Researcher: The target is an archaeal small CPxCG-related zinc finger protein: MTDDTDPQVPIICEECGTETSVPLSDVGDQLETHNENRHDGEECAEIEPALKSQIQDLVAKDIGLLE

The starting antibody Fv, numbered sequentially along each chain, is: VH: QVHLQQSGAELMKPGASVKISCKATGYSISGKRIEWVKQRPGHGLEWLGEINSGDGRTHYNEKFKGKATFTTDTSSNTAYMQLSSLTSEDSAVYYCSRFDYFLGFPYWGQGTSVTVSS VL: DIVMTQATPSIPVTPGESVSISCRSNKSVLARNGYNLLYWFLQRPGQSPRLLIFRASNRLSGVPDRFSGSGSGTAFTLRISRVEAADVGIYFCLQKHKHTFTFGAGTKLELK

Predicted complex (target, then binder):
């Protein structure tokens, strides 16, 4: 059950109906890219609300500001 | 550990051009956005723009269109900013930073001082 | 045409005091997805800016809990309890709106 695979994070966009999963290491850039490509930069996409707080902690750790 | 190492200080003459590098270690810039920021004493921080190293897409602050040009070289994991037609108003410290949607600008380079003199 | 205003350019403090730094936007920071894309940074003398608070109220790992952010929409506050000497420097707010970023002019925290 141990793995180093990049966990998948569900994202949704109510404006265009998108529901998909993206790698944790890319989730911030993928949200920005979705908004750029689909919504002319409007901030529409978000992490699945039920998981938002859990995933935010993992994103902060993945970025590695701890040294 | 993520680190952004910028090129050294530059002393330039008016009308010249300068190219500043920002080398990333601890992550691949491929598919990531690099932000550029200008800081002059007494003028605070100004966002110059960004480049997405994945597709080359750029967004420039309108004030700096034509002044700054962004490029990347993913094989060397390095972002570049070129400043053209230098004037004394371009004398500043320039920073690169990694964009993150949640954290904003979590990593900053050490800054590159550009001094334009006659 | 976003304008971020930090109305107080400098705040003198004595170690142990608590202070509040305000940041106001002329347009709402609250995005359609419900995120307040507002960030707080500290720039110590001779150093690069350092992230403290993201999305208005979330403290970055490693930042002491005496730092807290609050606010929504157009008005935001960074509160620092029991100021220490290491807290001196310039505090900036930053807003993301679509593809663009706008900084406040900064508030300098300095020892009396």
């Amino acid at each position: 059950m141990t793995d180093d695979t990049d966990p998948q994070v569900p994202i949704i966009c109510e404006e265009c109906g998108t529901e998909t999963s993206v790698p944790l290491s890319d989730v911030g850039d993928q949200l920005e890219t979705h908004n750029e490509n689909r919504h002319d930069g409007e901030e529409c996409a978000e992490i699945e609300p039920a998981l938002k707080s859990q995933i935010q902690d993992l994103v902060a750790k993945d970025i590695g500001l701890l040294e | 550990q993520v680190h952004l190492q910028q090129s050294g200080a530059e002393l330039m003459k008016p009308g010249a051009s300068v190219k500043i590098s920002c080398k990333a270690t601890g992550y691949s810039i491929s598919g990531k956005r690099i932000e550029w920021v200008k800081q002059r004493p007494g003028h605070g921080l100004e966002w110059l723009g960004e480049i997405n190293s994945g597709d080359g897409r750029t967004h420039y602050n309108e004030k700096f269109k034509g002044k700054a040009t962004f490029t990347t070289d993913t094989s060397s994991n390095t972002a570049y900013m070129q400043l053209s037609s230098l004037t004394s108003e371009d004398s500043a410290v320039y920073y690169c930073s990694r964009f993150d949607y949640f954290l904003g600008f979590p990593y900053w380079g050490q800054g590159t001082s550009v001094t334009v003199s006659s | 045409d976003i304008v971020m205003t930090q109305a107080t350019p400098s705040i003198p403090v004595t170690p142990g005091e608590s202070v509040s730094i305000s940041c106001r936007s002329n347009k709402s920071v609250l995005a359609r997805n419900g995120y307040n894309l507002l960030y707080w940074f500290l720039q110590r003398p001779g150093q690069s800016p350092r992230l403290l608070i993201f999305r208005a109220s979330n403290r970055l790992s490693g930042v002491p809990d005496r730092f807290s952010g609050s606010g929504s929409g157009t008005a935001f506050t960074l509160r620092i309890s029991r100021v220490e000497a290491a807290d001196v420097g310039i505090y900036f707010c930053l807003q993301k709106h679509k593809h663009t970023f706008t900084f406040g002019a900064g508030t300098k925290l300095e020892l009396k």

Modeller: Every structure and binding outcome here is a computational prediction, not a measurement.

Researcher: Would heavy-chain F102V + light-chain N58P be preferred over the starting design?

Modeller: No, the start is predicted to bind better and remains the parent. Heavy-chain Phe102 spans target Gly28, Leu31, Ile47 and Val59, whereas valine reaches only Gln56 and Val59. Lost hydrophobic packing probably matters, though the peripheral proline's effect cannot be separated.

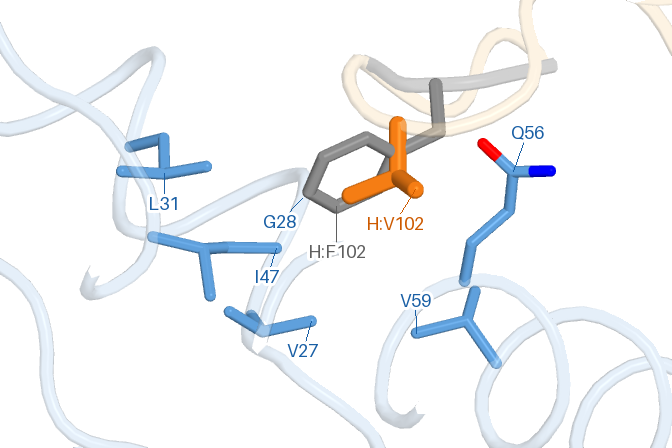
Heavy-chain F102V, old side chain gray and new orange, with target Leu31, Ile47 and Val59 in blue. These views use one predicted model apiece and draw its polar contacts as dashes; the text goes by what most predictions agree on, which may be fewer bonds.

Researcher: What is the expected affinity change for heavy-chain K32R?

Modeller: None to speak of, so the parent stays. Arginine keeps lysine's hydrogen bond to the target's Ser25 backbone and salt bridge with Asp26, while adding packing against Asp29. Either positive side chain seems adequate.

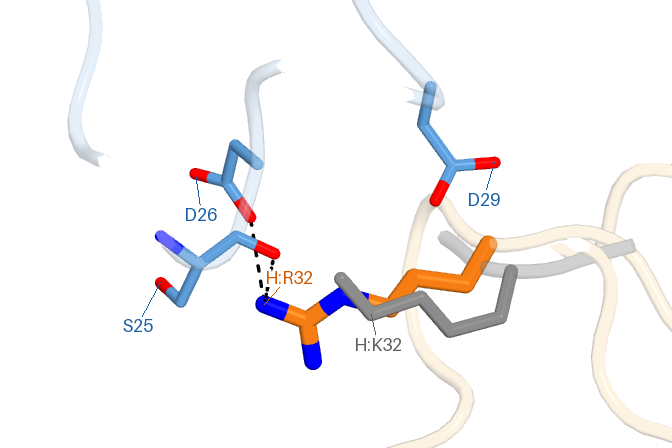
Heavy-chain K32R with target Ser25, Asp26 and Asp29.

Researcher: With heavy-chain K32Q + R57Y + Y101L + light-chain R32K, would binding suffer?

Modeller: Yes, severely, in the prediction. In the parent, these positions form salt bridges with target Glu15, Asp26, Glu36 and Glu42 and cover Gly28 and Leu31. The variant cannot be placed reliably, so the cause is unclear.

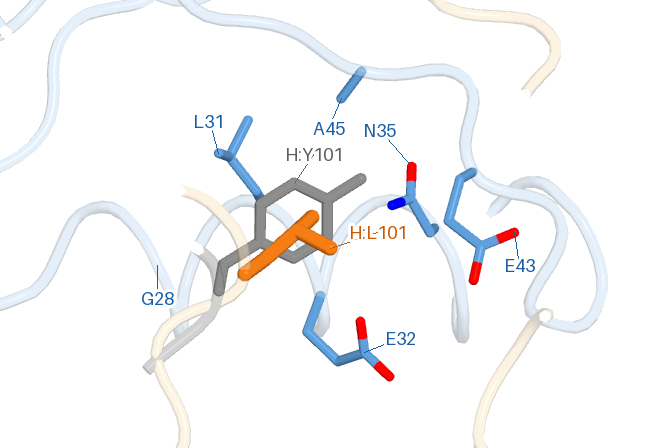
Heavy-chain Y101L with target Gly28, Leu31 and Glu43.

Researcher: Would heavy-chain Y101K + light-chain R32M + N33G + H99F be preferred?

Modeller: No, the parent is predicted to bind better. The new lysine pairs with target Glu32 and Glu43, but methionine forfeits salt bridges to Glu15 and Glu42, and glycine loses hydrogen bonds to the target's Glu43 and Ala45 backbone. Those losses may outweigh the gains.

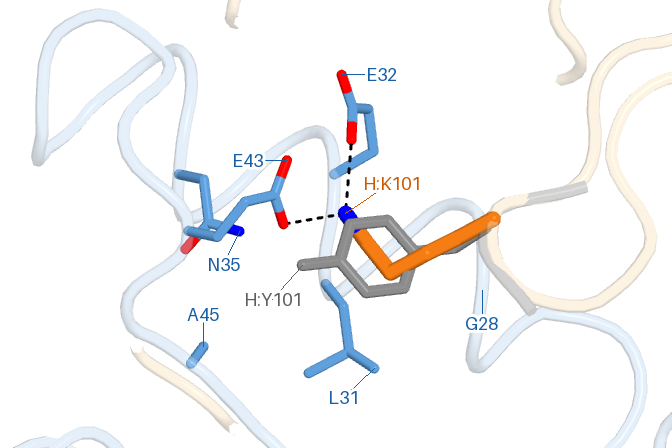
Heavy-chain Y101K with target Leu31, Glu32 and Glu43.

Researcher: What affinity change is expected for heavy-chain K32Y + Y101F + F102P + light-chain K98G?

Modeller: A large decrease. This step removes lysines paired with target Asp26 and Glu42, a hydroxyl bonded to Glu43, and a ring lying against Leu31 and Ile47. The modelled placement is too uncertain to show what replaces them.

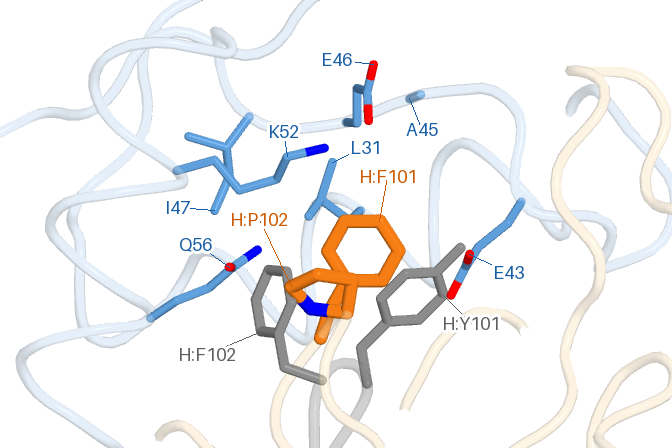
Heavy-chain Y101F + F102P with target Leu31, Glu43 and Ile47.

Researcher: Would binding suffer with heavy-chain R33T + Y107S + light-chain R32Y + H99R?

Modeller: Yes, predicted binding weakens, and the antibody shifts. Heavy-chain Thr33 lacks the salt bridges to target Asp29 and Glu36, and the serine lets go of target Ile63 through Leu65. Light-chain Tyr32 also loses salt bridges. Light-chain Arg99 picks up target Asp29 and Glu36, apparently without compensating.

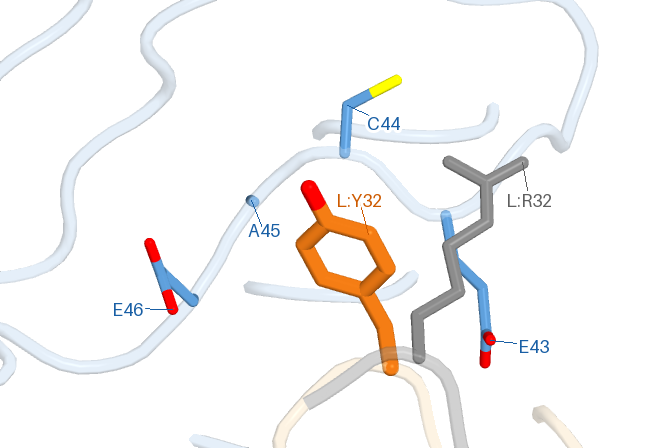
Light-chain R32Y with target Glu43, Cys44 and Glu46, the old binder overlaid on the new pose.

Researcher: Would heavy-chain L103F be preferred over the parent?

Modeller: Yes, it is predicted to bind better and becomes the parent. Leucine touches target Ala60 and Ile63; phenylalanine also reaches Gln56 and Leu65. The larger ring probably fills this mostly nonpolar patch better, even as heavy-chain Pro106 and Tyr107 give up packing against target Ile63.

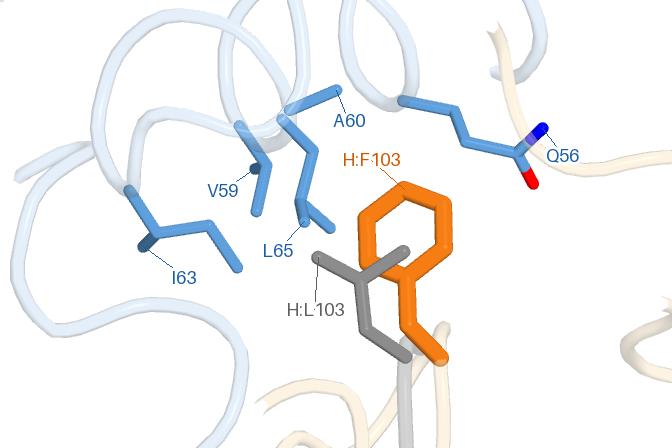
Heavy-chain L103F with target Gln56, Ala60, Ile63 and Leu65.

Researcher: What is the expected affinity change for light-chain Y35E?

Modeller: Essentially none, so it is not kept. Packing against target Lys52 becomes a salt bridge, plausibly an even trade, since pairing charges means stripping some of their water.

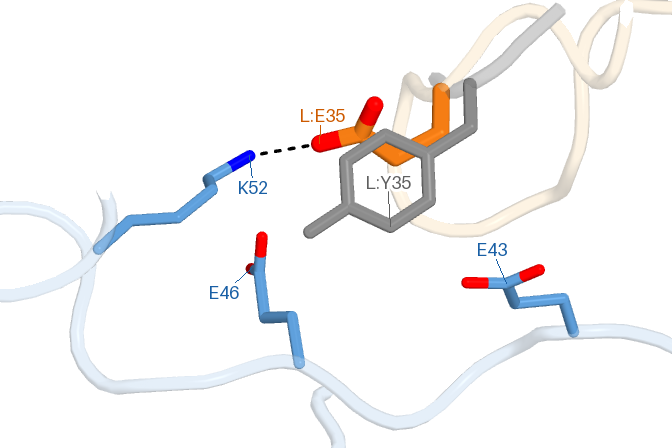
Light-chain Y35E with target Glu43, Glu46 and Lys52.

Researcher: If heavy-chain R33S + light-chain R32N were made, would binding suffer?

Modeller: Yes, it is expected to. The heavy-chain salt bridges to target Asp29 and Glu36 disappear, as do the light-chain ones to Glu15 and Glu42. The neutral replacements make hydrogen bonds but probably suit this acidic surface less well.

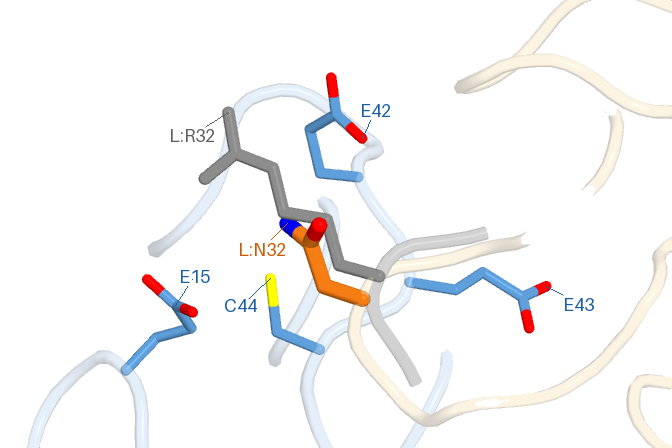
Light-chain R32N with target Glu15, Glu42 and Glu43.

Researcher: Would heavy-chain K32Y alone be preferred?

Modeller: No, the parent is predicted to bind far better. Its lysine engages target Ser25, Asp26 and Asp29, while tyrosine finds no lasting partner. Neighbouring heavy-chain Arg33 also loses target Asp29. This suggests that position 32 needs a positive charge.

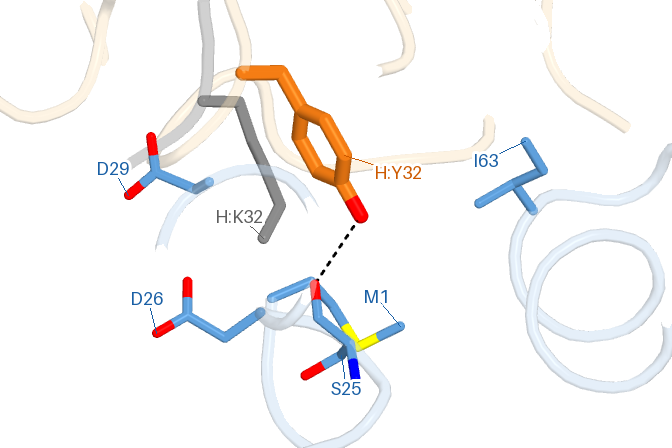
Heavy-chain K32Y with target Ser25, Asp26 and Asp29.

Researcher: What affinity change is expected for heavy-chain G31N + light-chain R55L?

Modeller: An increase, and both carry forward. Before and after, these positions only graze target Asp29 and Gln56, respectively, so their own contacts don't explain it. Elsewhere, heavy-chain Phe102 gains target Gln56 and heavy-chain Phe103 gains target Val59, but neither substitution can be credited alone.

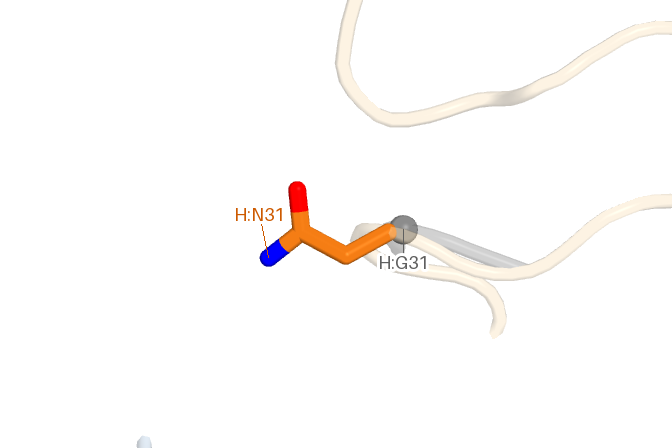
Heavy-chain G31N, with no target residue close enough to draw.

Researcher: Would binding suffer with heavy-chain N31D + R33K + light-chain Y35R + F54I?

Modeller: Yes, predicted binding falls sharply. Heavy-chain Lys33 pairs with target Glu32 but loses arginine's links to Asp29, Thr33 and Glu36. Light-chain Arg35 pairs with target Glu46 yet sits near the target's positive Lys52. The added aspartate may also disfavour this acidic face.

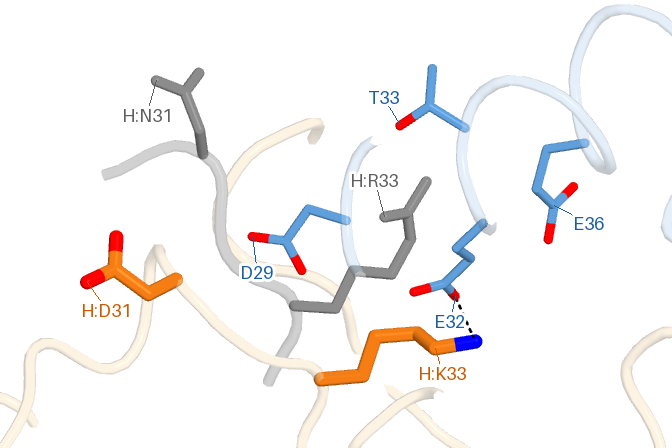
Heavy-chain N31D + R33K with target Asp29, Glu32 and Glu36.

Researcher: Would heavy-chain R98S + light-chain R32K + L60Y + S61K be preferred?

Modeller: No, the parent is modelled to bind far better. Light-chain Lys32 still pairs with target Glu15, but the other substitutions lose packing against target Ile63, Leu65 and Leu66. Loosening the hold on that hydrophobic tail is a likely cause.

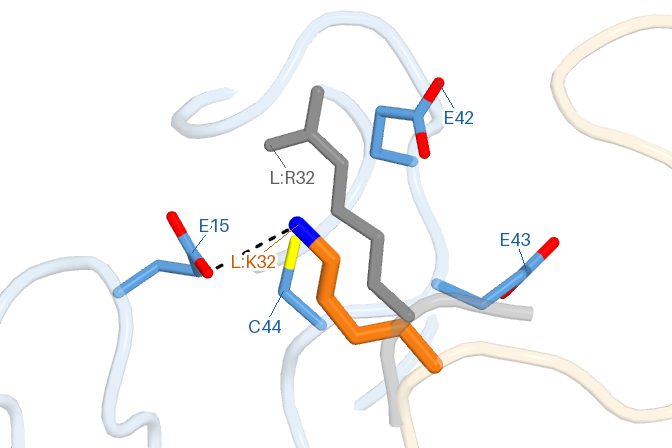
Light-chain R32K with target Glu15, Glu42 and Glu43.

Researcher: What is the expected affinity change for light-chain L55Y?

Modeller: A decrease. Both side chains merely brush target Gln56, so local contacts offer no explanation. Any cost may be indirect, as several heavy-chain contacts rearrange.

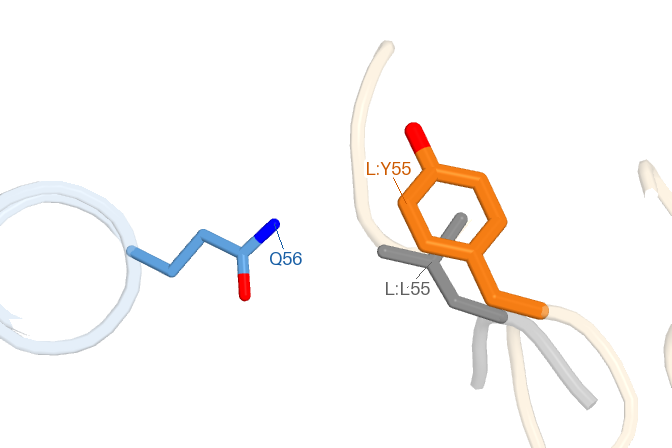
Light-chain L55Y with target Gln56.

Researcher: If light-chain A31G were made, would binding suffer?

Modeller: No, it is predicted to hold steady, and the parent stays. Alanine's methyl rests on target Glu43, which glycine hardly reaches, so that contact seems dispensable.

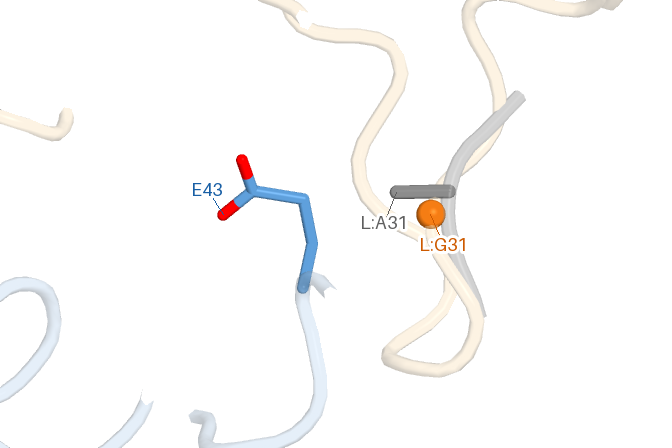
Light-chain A31G with target Glu43.

Researcher: Would heavy-chain F99G + Y107F + light-chain Y35E + L55Y be preferred?

Modeller: Yes, it is predicted to bind better and becomes the parent. Heavy-chain Gly99 removes a ring from target Asp29 and Glu32, perhaps letting those acids hydrate or pair more freely. Heavy-chain Phe107 trades backbone hydrogen bonds for broader packing along target Ile63 through Leu65, and light-chain Glu35 pairs with target Lys52. Alone, Y35E is neutral on an earlier parent and L55Y is unfavourable, suggesting that the gain comes from the heavy-chain changes or the combination.

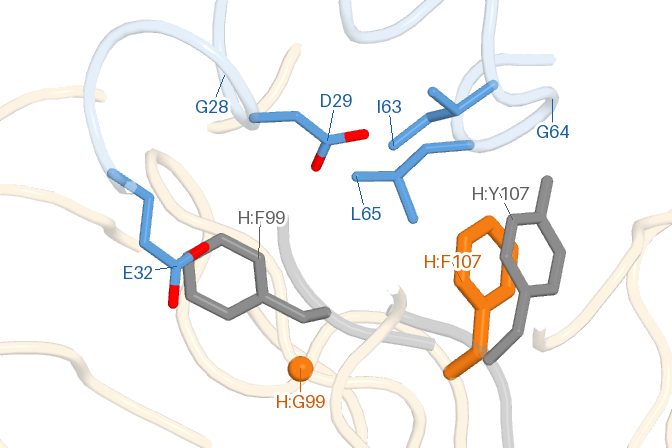
Heavy-chain F99G + Y107F with target Asp29, Glu32, Ile63 and Leu65.

Researcher: What affinity change is expected for heavy-chain Y101H?

Modeller: None to speak of, so tyrosine stays. Histidine still covers target Gly28 and Leu31, but loses packing against Glu32 and Glu43 and hydrogen bonds to Asn35 and Ala45. The retained ring contacts may be what matters.

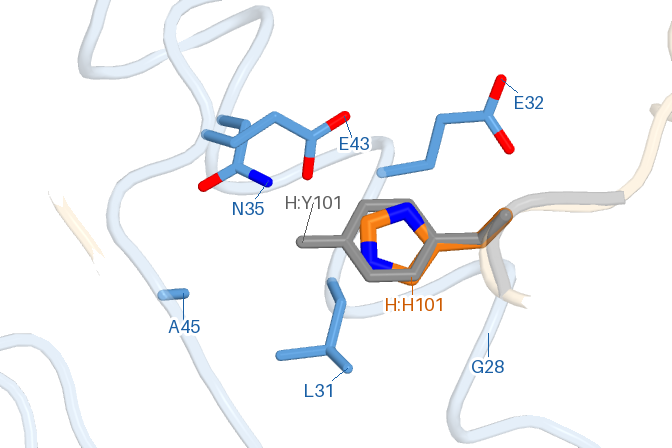
Heavy-chain Y101H with target Gly28, Leu31, Asn35 and Ala45.

Researcher: Which design is best overall?

Modeller: The one carrying heavy-chain G31N + F99G + L103F + Y107F and light-chain Y35E + R55Y. It is predicted to bind far better than the start, with a confidently modelled interface: VH: QVHLQQSGAELMKPGASVKISCKATGYSISNKRIEWVKQRPGHGLEWLGEINSGDGRTHYNEKFKGKATFTTDTSSNTAYMQLSSLTSEDSAVYYCSRGDYFFGFPFWGQGTSVTVSS VL: DIVMTQATPSIPVTPGESVSISCRSNKSVLARNGENLLYWFLQRPGQSPRLLIFYASNRLSGVPDRFSGSGSGTAFTLRISRVEAADVGIYFCLQKHKHTFTFGAGTKLELK

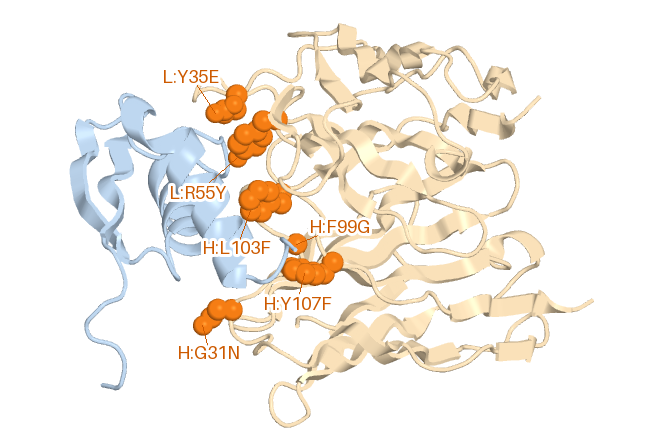
The final complex, target pale blue and binder pale orange, with side chains that differ from the start as orange spheres.

Researcher: What does this target want from a binder?

Modeller: The predictions favour aromatic rings on its hydrophobic patches: heavy-chain 101 and 102 over target Gly28 and Leu31, and heavy-chain Phe103 and Phe107 over target Ile63 and Leu65. Light-chain Leu60 and Ser61 extend that coverage to target Leu66.

They also favour positive charges facing its acids, most clearly lysine or arginine at heavy-chain 32. Combined substitutions suggest keeping heavy-chain Arg33 and light-chain Arg32 and Lys98, along with light-chain Asn33 for its bonds to the target backbone. They argue against neutralizing those charges, shrinking heavy-chain Phe102 or uncovering the target's hydrophobic tail.